Mutating a minibinder against a cyanobacterial AIG2 family protein

The site on this AIG2 family protein from Cyanobacteriota poses a mixed chemical problem. Exposed aliphatic and aromatic side chains lie beside charged and polar ones, so a binder has to cover nonpolar surface while accommodating groups that are costly to remove from water. All structures here were modeled, and the effects on binding are estimates that no experiment has tested.

Target sequence: MSFPVRQAAQHPADAMFYYFAYGSCMCPVDLKRSLGEKTHIYVIGPAQLKGYRLGFYSYSALRHSGVLDIIKDKSGVVEGVLYQLPWRLSAHLDEREGVLQNWYRQEIISVSSSDRLYQNVRTYVVVDKLTEELAPNDWYFNVVLRGAVTCGLTEQYCWNLFNHMHQLQQRYTHNQILRSA

Starting binder sequence: MKSFLKEILKRYGPHFSKDQIKNLRLMLYYFENDDIDDDIYDELVEEIFSEDDPDYYDYFKYDN

A model of the two together, with the target as the first chain:
């Protein structure tokens, strides 16, 4: 007597998918903490996403920090880290991003890395964006900068990212001083 | 990249927290050590900053 074997879903466990990270997940250590395994081995390299700009349009209560998002902008370019992940990690990644809770949603994009175009790349974008940016805290600032620098984003982008985060923090500190006076 | 990290430390270091300085110096150590293994570097990052992560014990978080 034989039982019917339930076929695997649309994606075998050893199938791969591309993932583009532009925030804390640029740091493979931080991604490892969420996925439960080393992720540095899945790094393809730095990559560029045209037609978007970076911004702090969400807040994480758990991290007590403004957190990164991207928004469509015809003149913009976002740099980030391109991974090639095994499909078995796909549901864990969605869970990390709160897809079921409607915090982030998947978006399919194209990115370039080392002058090669990668299509059907997954990224995540904030569903309910803030109208004004919220500053990152020091911990989030450090994680994002560490990912950007050690995974090899361009030096000009790293300066722009540093200045963007630093300026947001300075505005927050200035407003705190004025409110307490 | 080494020049970027050194310039940040020089220009902004006096105004940064101890954790921000540790982070910059660890990144600089990575680039100043040509033979450091990425796995060893990642273990150092995890060890040094694991207690500073506000969500250290709950890694299913909502941010990218």
């Amino acid at each position: 007597m034989s039982f019917p074997v339930r076929q695997a879903a649309q994606h075998p466990a050893d199938a791969m998918f591309y993932y583009f990270a532009y925030g804390s997940c640029m740091c493979p250590v931080d991604l490892k903490r969420s996925l439960g395994e080393k992720t540095h081995i899945y790094v393809i390299g730095p990559a560029q996403l045209k037609g978007y700009r970076l911004g702090f349009y969400s807040y994480s209560a758990l991290r007590h920090s403004g957190v990164l998002d991207i928004i469509k902008d015809k003149s913009g370019v976002v740099e980030g880290v391109l991974y090639q992940l095994p499909w078995r990690l796909s549901a864990h990644l969605d869970e990390r991003e709160g897809v079921l809770q409607n915090w982030y949603r998947q978006e399919i994009i194209s990115v370039s890395s080392s002058d090669r175009l990668y299509q059907n790349v997954r990224t995540y974008v904030v569903v309910d964006k803030l109208t004004e940016e919220l500053a990152p805290n020091d911990w989030y600032f450090n994680v994002v900068l560490r990912g950007a620098v050690t995974c090899g984003l361009t030096e000009q982008y790293c300066w722009n990212l540093f200045n963007h985060m630093h300026q947001l923090q300075q505005r927050y500190t200035h407003n705190q001083i004025l409110r307490s006076a | 990249m080494k020049s970027f990290l050194k310039e940040i430390l020089k220009r902004y270091g006096p105004h940064f927290s101890k954790d921000q300085i540790k982070n910059l110096r660890l990144m600089l150590y990575y680039f100043e050590n040509d033979d450091i293994d990425d796995d060893i570097y990642d273990e150092l990052v995890e060890e040094i900053f694991s207690e500073d992560d506000p969500d250290y014990y709950d890694y299913f978080k909502y941010d990218n």

The 64-residue binder had three helices and a tail. Helix 1 lay against target Val149, Trp159 and Phe162, helix 2 ran past target Asn142 and Arg146, and helix 3 crossed target Val29. The tail reached toward target Arg63 and Arg96. Each round mutated the best design so far and was compared with it.

Round 1 made M1W, Q20N and D52V. The binder's N-terminal Met1 had rested on target Val149, Gln20 in helix 2 had met target Asp138, and Asp52 in helix 3 had grazed target Trp139. Computed binding fell sharply. The variant could not be placed reliably on the target, so no contacts were available to explain the loss.

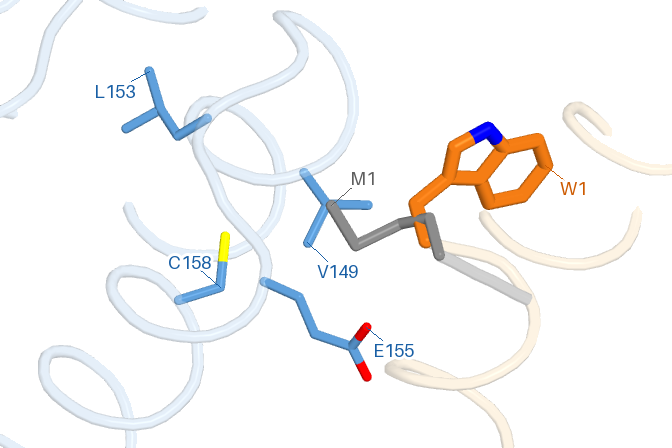
M1W is shown near target Val149, Glu155 and Cys158, with the old side chain gray, the new one orange and target residues blue. In every panel, a dashed line is a polar contact in that particular model; the text goes by what most predictions agree on, which may be fewer bonds.

Round 2 combined I8P, E46H, F49S and Y62F. Binder Ile8 had contacted target Trp159 and Phe162, Glu46 had paired with target Lys32, Phe49 had skimmed target Arg33, and Tyr62 had shared a backbone hydrogen bond with target Arg96. The predicted effect was strongly negative, and no dependable pose emerged. Proline lacks an amide hydrogen and may have disrupted helix 1, although its effect was not isolated.

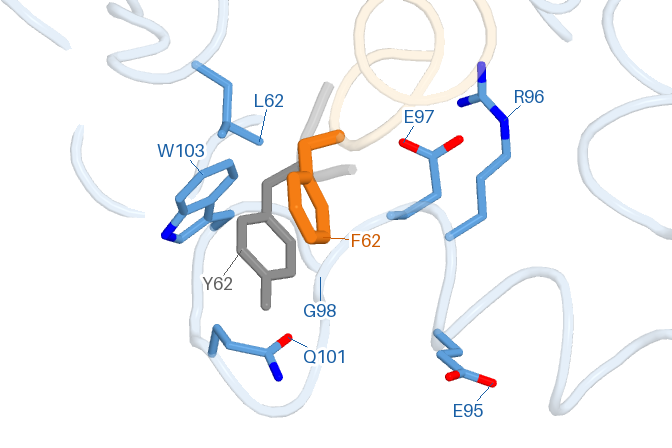
Y62F is shown with target Arg96, Gly98 and Trp103.

Round 3 introduced S3N, F4L, F16I and N23V. In helix 1, Ser3 had grazed target Glu155, while Phe4 had sat among target Leu145, Val149, Glu155, Cys158 and Trp159. Binder Phe16 had touched target Phe162, and Asn23 had hydrogen-bonded to target Asn142 and Arg146. Computed binding went far down. Leu4 retained only target Trp159 and Val23 made no hydrogen bonds, suggesting losses of both nonpolar packing and polar pairing.

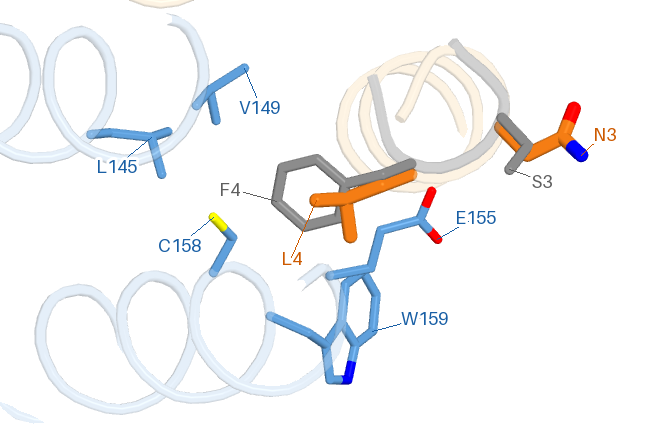
F4L and S3N appear beside target Leu145, Val149, Glu155, Cys158 and Trp159.

Round 4 tested Y30M and F31W in helix 2 with Y41R in helix 3. Binder Phe31 had leaned on target Val149 and Tyr41 on target Thr150, which Tyr30 only brushed. There was a large negative predicted effect. Trp31 scarcely reached target Val149 and Arg41 had no stable partner, so poorer coverage of this patch was a plausible cause.

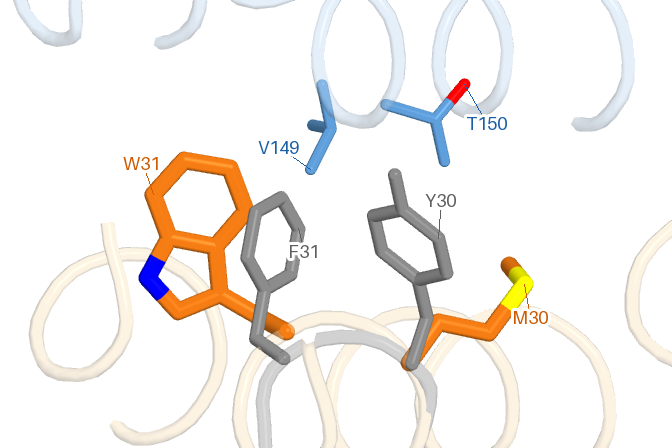
F31W and Y30M are drawn with target Val149 and Thr150.

Round 5 made E46W in helix 3 and P54I and F60H in the tail. Glu46 had contacted target Val29 and Lys32, Pro54 target Arg63 and Trp139, and Phe60 target Glu95. Computed binding was essentially unchanged, and the variant was not kept. Trp46 lay against target Arg33, while the two tail positions largely disengaged. The lost contacts, including the salt bridge to target Lys32, appeared dispensable or replaceable.

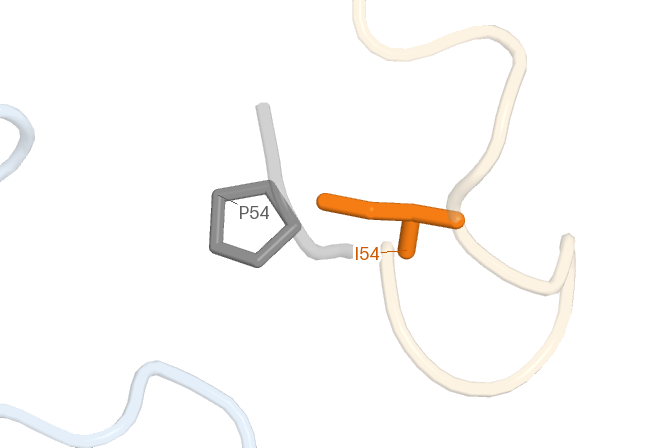
P54I is shown with the old binder laid onto the new pose and no target residue near enough to draw.

Round 6 brought in L5K, D19R, D55N and D63E. Binder Leu5 had touched target Val149, Asp19 had grazed target Asn142, and both tail aspartates had formed salt bridges with target Arg63. Computed binding dropped steeply, leaving no reliable pose. A charge beside nonpolar Val149 of the target may have been costly, but the cause remained unresolved.

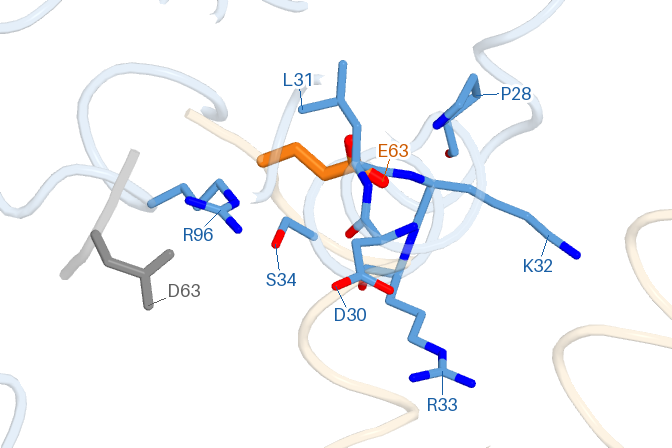
D63E is shown near target Lys32, Arg33 and Arg96, with the variant laid onto the earlier pose.

Round 7 joined F4H and I8L in helix 1 to Y62F and D63L in the tail. Phe4 and Ile8 had both contacted target Trp159, while Tyr62 and Asp63 had hydrogen-bonded to target Arg96. The predicted effect was heavily negative. The binder's placement became uncertain, and a poor match between polar histidine and the Phe4 pocket was only one possible reason.

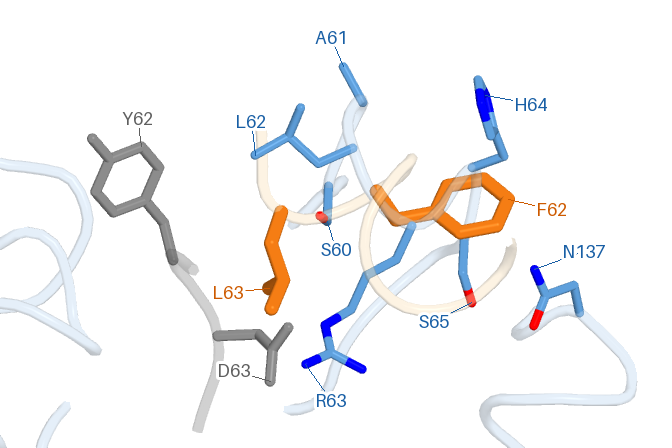
D63L and Y62F appear near target Leu62, Arg63 and His64, with the variant laid onto the earlier pose.

Round 8 made D19I and Q20I in helix 2 and D42E and V45I in helix 3. Asp19 had brushed target Asn142, Gln20 had met target Asp138, and Asp42 and Val45 had both rested on target Val29. Computed binding went up, and all four mutations were carried forward. The Ile19 backbone hydrogen-bonded to target Asn142, Ile20 added target Phe141, Glu42 reached target Lys32 and His40, and Ile45 kept valine's partners. Added nonpolar packing and the longer acid may both have helped, but their shares could not be separated.

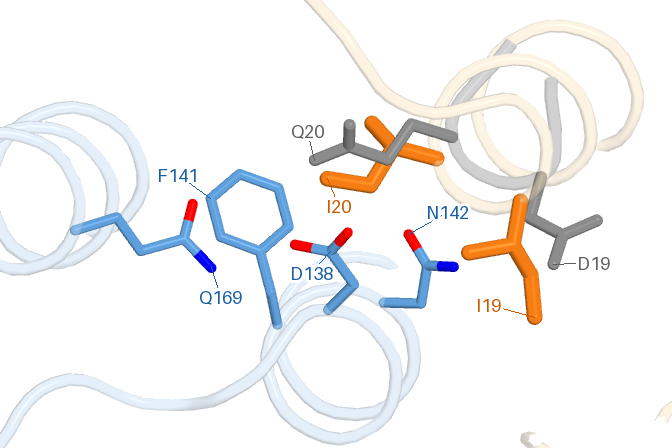
Q20I and D19I are shown with target Asp138, Phe141 and Asn142.

Round 9 tested L24M, F31W, E42L and Y59D. Binder Leu24 had skimmed target Leu145, Phe31 had touched target Val149, Glu42 had bonded to target Lys32 and His40, and Tyr59 had lain against target Arg63 and Trp139. A large fall in computed binding followed. Trp31 hydrogen-bonded to the backbone of target Val149, Leu42 kept only packing contacts, and Asp59 nearly left the surface. Either loss could have contributed, as could the bulk of tryptophan.

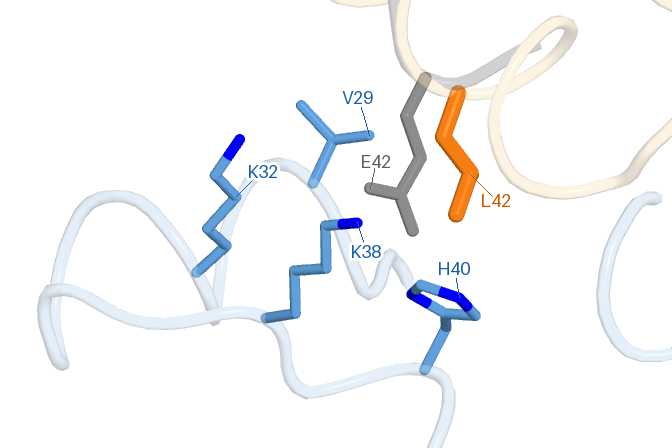
E42L is drawn among target Val29, Lys32, Lys38 and His40.

Round 10 placed P14K and F16L in the loop after helix 1 and D38I in helix 3. Phe16 had contacted target Phe162 and His166, whereas Pro14 and Asp38 had lacked steady partners. The predicted effect was positive, making this the best design so far. Leu16 retained target Phe162, Ile38 settled against target His40, and Lys14 stayed free. Binder Tyr12 also gained contact with target Trp159 and a hydrogen bond to target Asn163, so the benefit may have been partly indirect.

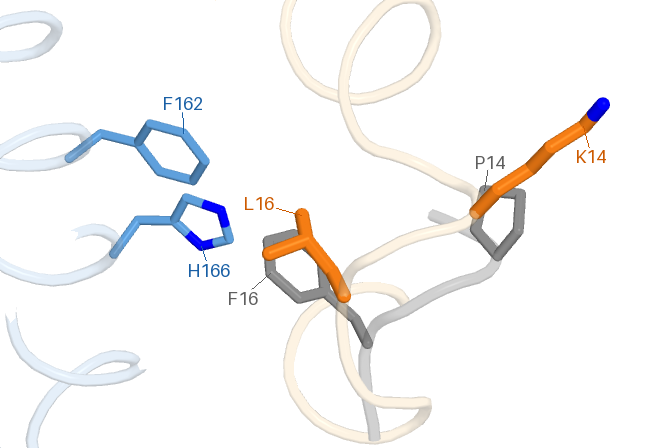
F16L and P14K appear with target Phe162 and His166.

Round 11 changed each helix, through I8Y, I19G and Y41E. Ile8 had touched target Trp159 and Phe162, Ile19 had met target Asp138, and Tyr41 had hydrogen-bonded to target Thr150. Computed binding declined greatly. Tyr8 kept both aromatic partners, but Gly19 retained only its backbone bond and Glu41 disengaged. Lost packing and glycine's weak helix preference were likely contributors.

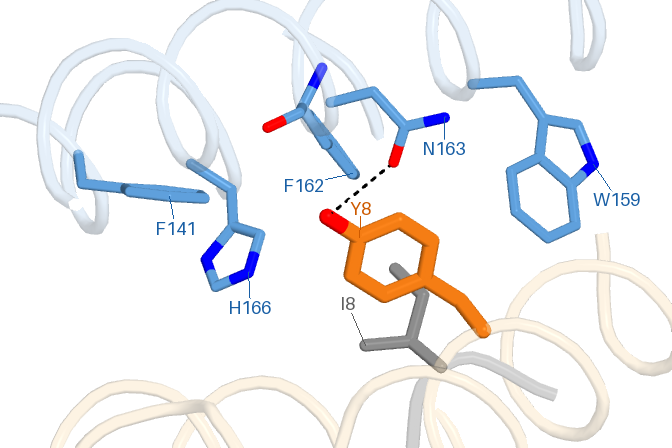
I8Y is shown beside target Trp159, Phe162 and Asn163.

Round 12 comprised Y12N, S17T and D63L. Binder Tyr12 had spanned target Trp159, Phe162 and His166, loop residue Ser17 had hydrogen-bonded to target Asp138, and Asp63 had made only glancing contacts. The predicted effect was negative and large. Thr17 preserved its bond, but Asn12 reached only target Phe162, pointing to the missing ring as a probable cause.

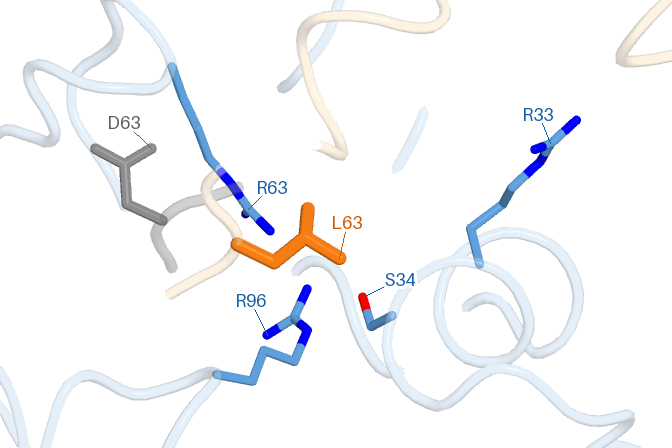
D63L is shown near target Ser34, Arg63 and Arg96, with the old binder laid onto the new pose.

Round 13 made N23D, D52W, Y56W and Y62S. Binder Asn23 had hydrogen-bonded to target Asn142 and Arg146, Asp52 had grazed target Trp139, and the tail tyrosines had touched target Arg33 and Arg96, respectively. Computed binding went down. Trp52 gained packing while both tail positions loosened. Asp23 formed a salt bridge with target Arg146 but lost the bonds to target Asn142, plausibly because a carboxylate cannot donate hydrogen bonds as an amide does.

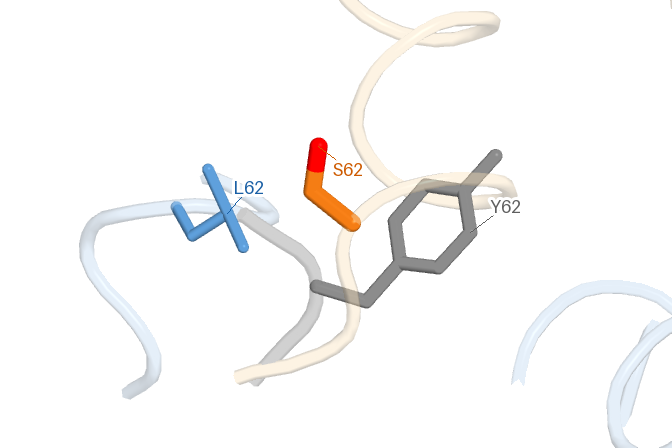
Y62S appears beside target Leu62, with the old binder laid onto the new pose.

Round 14 introduced S17R, I20M, E46F and N64E. Binder Ser17 and Ile20 had both met target Asp138, Glu46 had paired with target Lys32, and terminal Asn64 had contacted target Glu97 and Tyr104. Computed binding plunged. Without a trustworthy pose, the loss could not be traced to particular contacts.

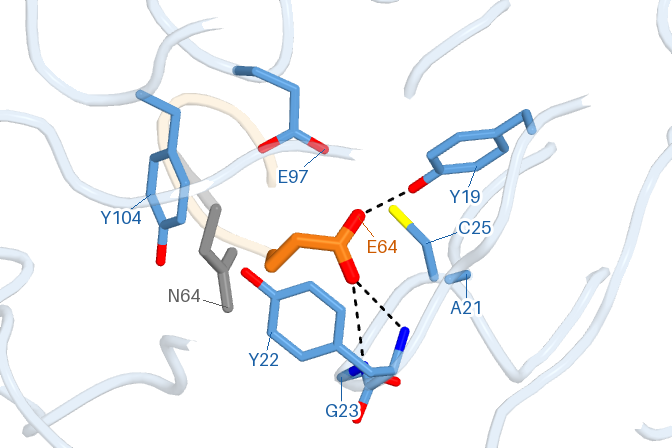
N64E is drawn with target Tyr19, Tyr22, Glu97 and Tyr104.

Round 15 combined D39E and E42T in helix 3 with D58N in the tail. Asp39 had formed a salt bridge with target Lys38 and Glu42 with target Lys32, while Asp58 had brushed target Leu62. The predicted effect was about neutral, and the mutations were not retained. Glu39 kept its bridge, whereas Thr42 held only target Val29, suggesting that the charge at binder position 42 was not essential.

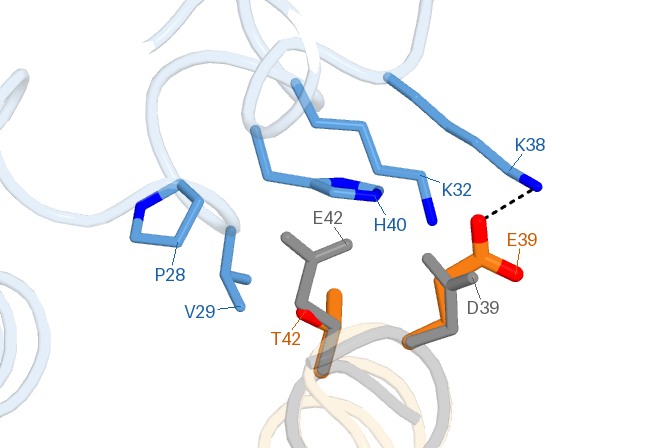
E42T and D39E are shown with target Val29, Lys32, Lys38 and His40.

Round 16 tested I19H, N23D, D55E and F60Y. Binder Ile19 had contacted target Asp138, Asn23 had bonded to target Asn142, Asp55 had paired with target Arg63, and Phe60 had skimmed target Glu95. The predicted effect was negative. The pose shifted, with Tyr60 meeting target Arg33 and Trp139, Glu55 disengaging and binder Tyr41 leaving target Thr150. Asp23 again traded hydrogen bonds for a salt bridge, which may have been a poor exchange.

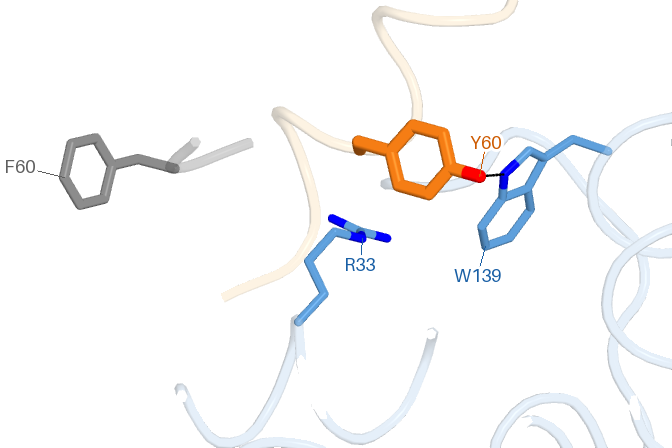
F60Y appears with target Arg33 and Trp139, with the old binder laid onto the new pose.

Round 17 made Y12F, M27Y, I38N and D58S. Binder Tyr12 had hydrogen-bonded to target Asn163, Met27 in helix 2 had covered target Leu145, Arg146 and Val149, Ile38 had touched target His40, and Asp58 had grazed target Leu62. Computed binding went down by a wide margin. Phe12 kept its packing without the hydrogen bond, Tyr27 lost target Leu145, and Asn38 hardly reached target His40. The missing hydroxyl and a rigid ring replacing flexible methionine were both plausible costs.

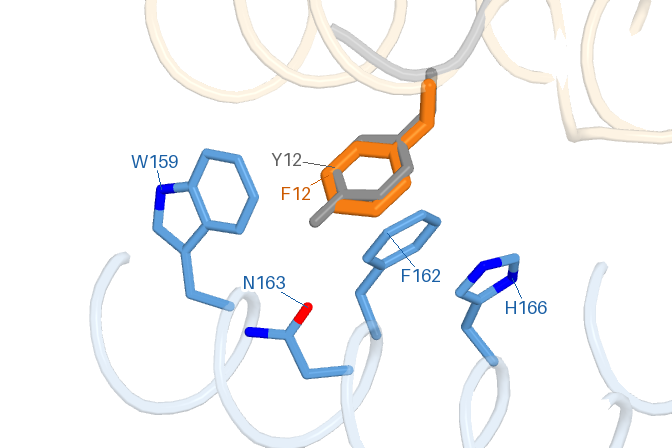
Y12F is shown among target Trp159, Phe162, Asn163 and His166.

Round 18 introduced F4Y, L5I, M27E and Y56W. Binder Phe4, Leu5 and Met27 had clustered around target Val149, and Tyr56 had leaned on target Arg33. The predicted effect was strongly negative. Tyr4 lost target Leu145 and Trp159, and Glu27 made only faint contacts, although Ile5 held its place and Trp56 added target Trp139. Polar groups probably suited the nonpolar patch poorly.

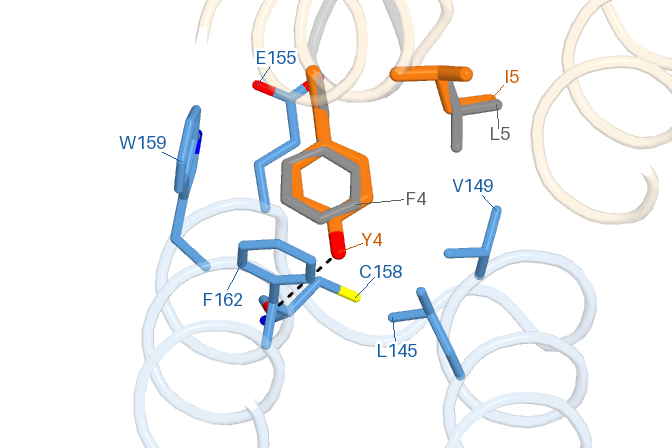
F4Y and L5I are drawn with target Leu145, Val149, Cys158 and Trp159.

The best design overall came from round 10 and carried P14K, F16L, D19I, Q20I, D38I, D42E and V45I. Its computed binding exceeded that of the starting design, and its interface was predicted with confidence.

Final binder sequence: MKSFLKEILKRYGKHLSKIIIKNLRLMLYYFENDDIDIDIYEELIEEIFSEDDPDYYDYFKYDN

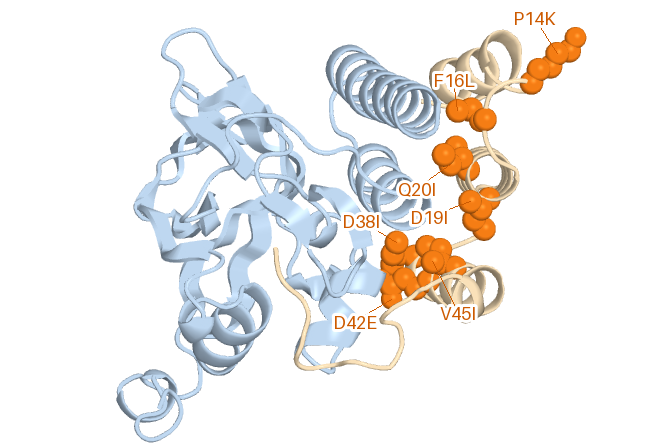
The final complex is shown with the target pale blue, the binder pale orange and the side chains that differ from the start as orange spheres.

The predictions favored nonpolar coverage of target Leu145, Val149, Trp159 and Phe162, supplied by a phenyl ring at binder position 4, aliphatic side chains at 5, 8 and 16, and methionine at 27. Around this core they favored residues that both pack and hydrogen-bond: Tyr12 toward target Asn163, Asn23 toward target Asn142 and Arg146, and Tyr41 toward target Thr150, with Phe31 alongside. Isoleucines at binder positions 19, 20, 38 and 45 accompanied the predicted gains, whereas the salt bridges to target Lys32 could be given up one at a time and parts of the tail tolerated change. Because mutations always came in groups, these preferences remained inferences. On that basis, the predictions favored avoiding proline or glycine in the contacting helices, charges at binder positions 5, 23, 27 and 41, tryptophan at 31, and smaller or more polar replacements for the rings at 4 and 12.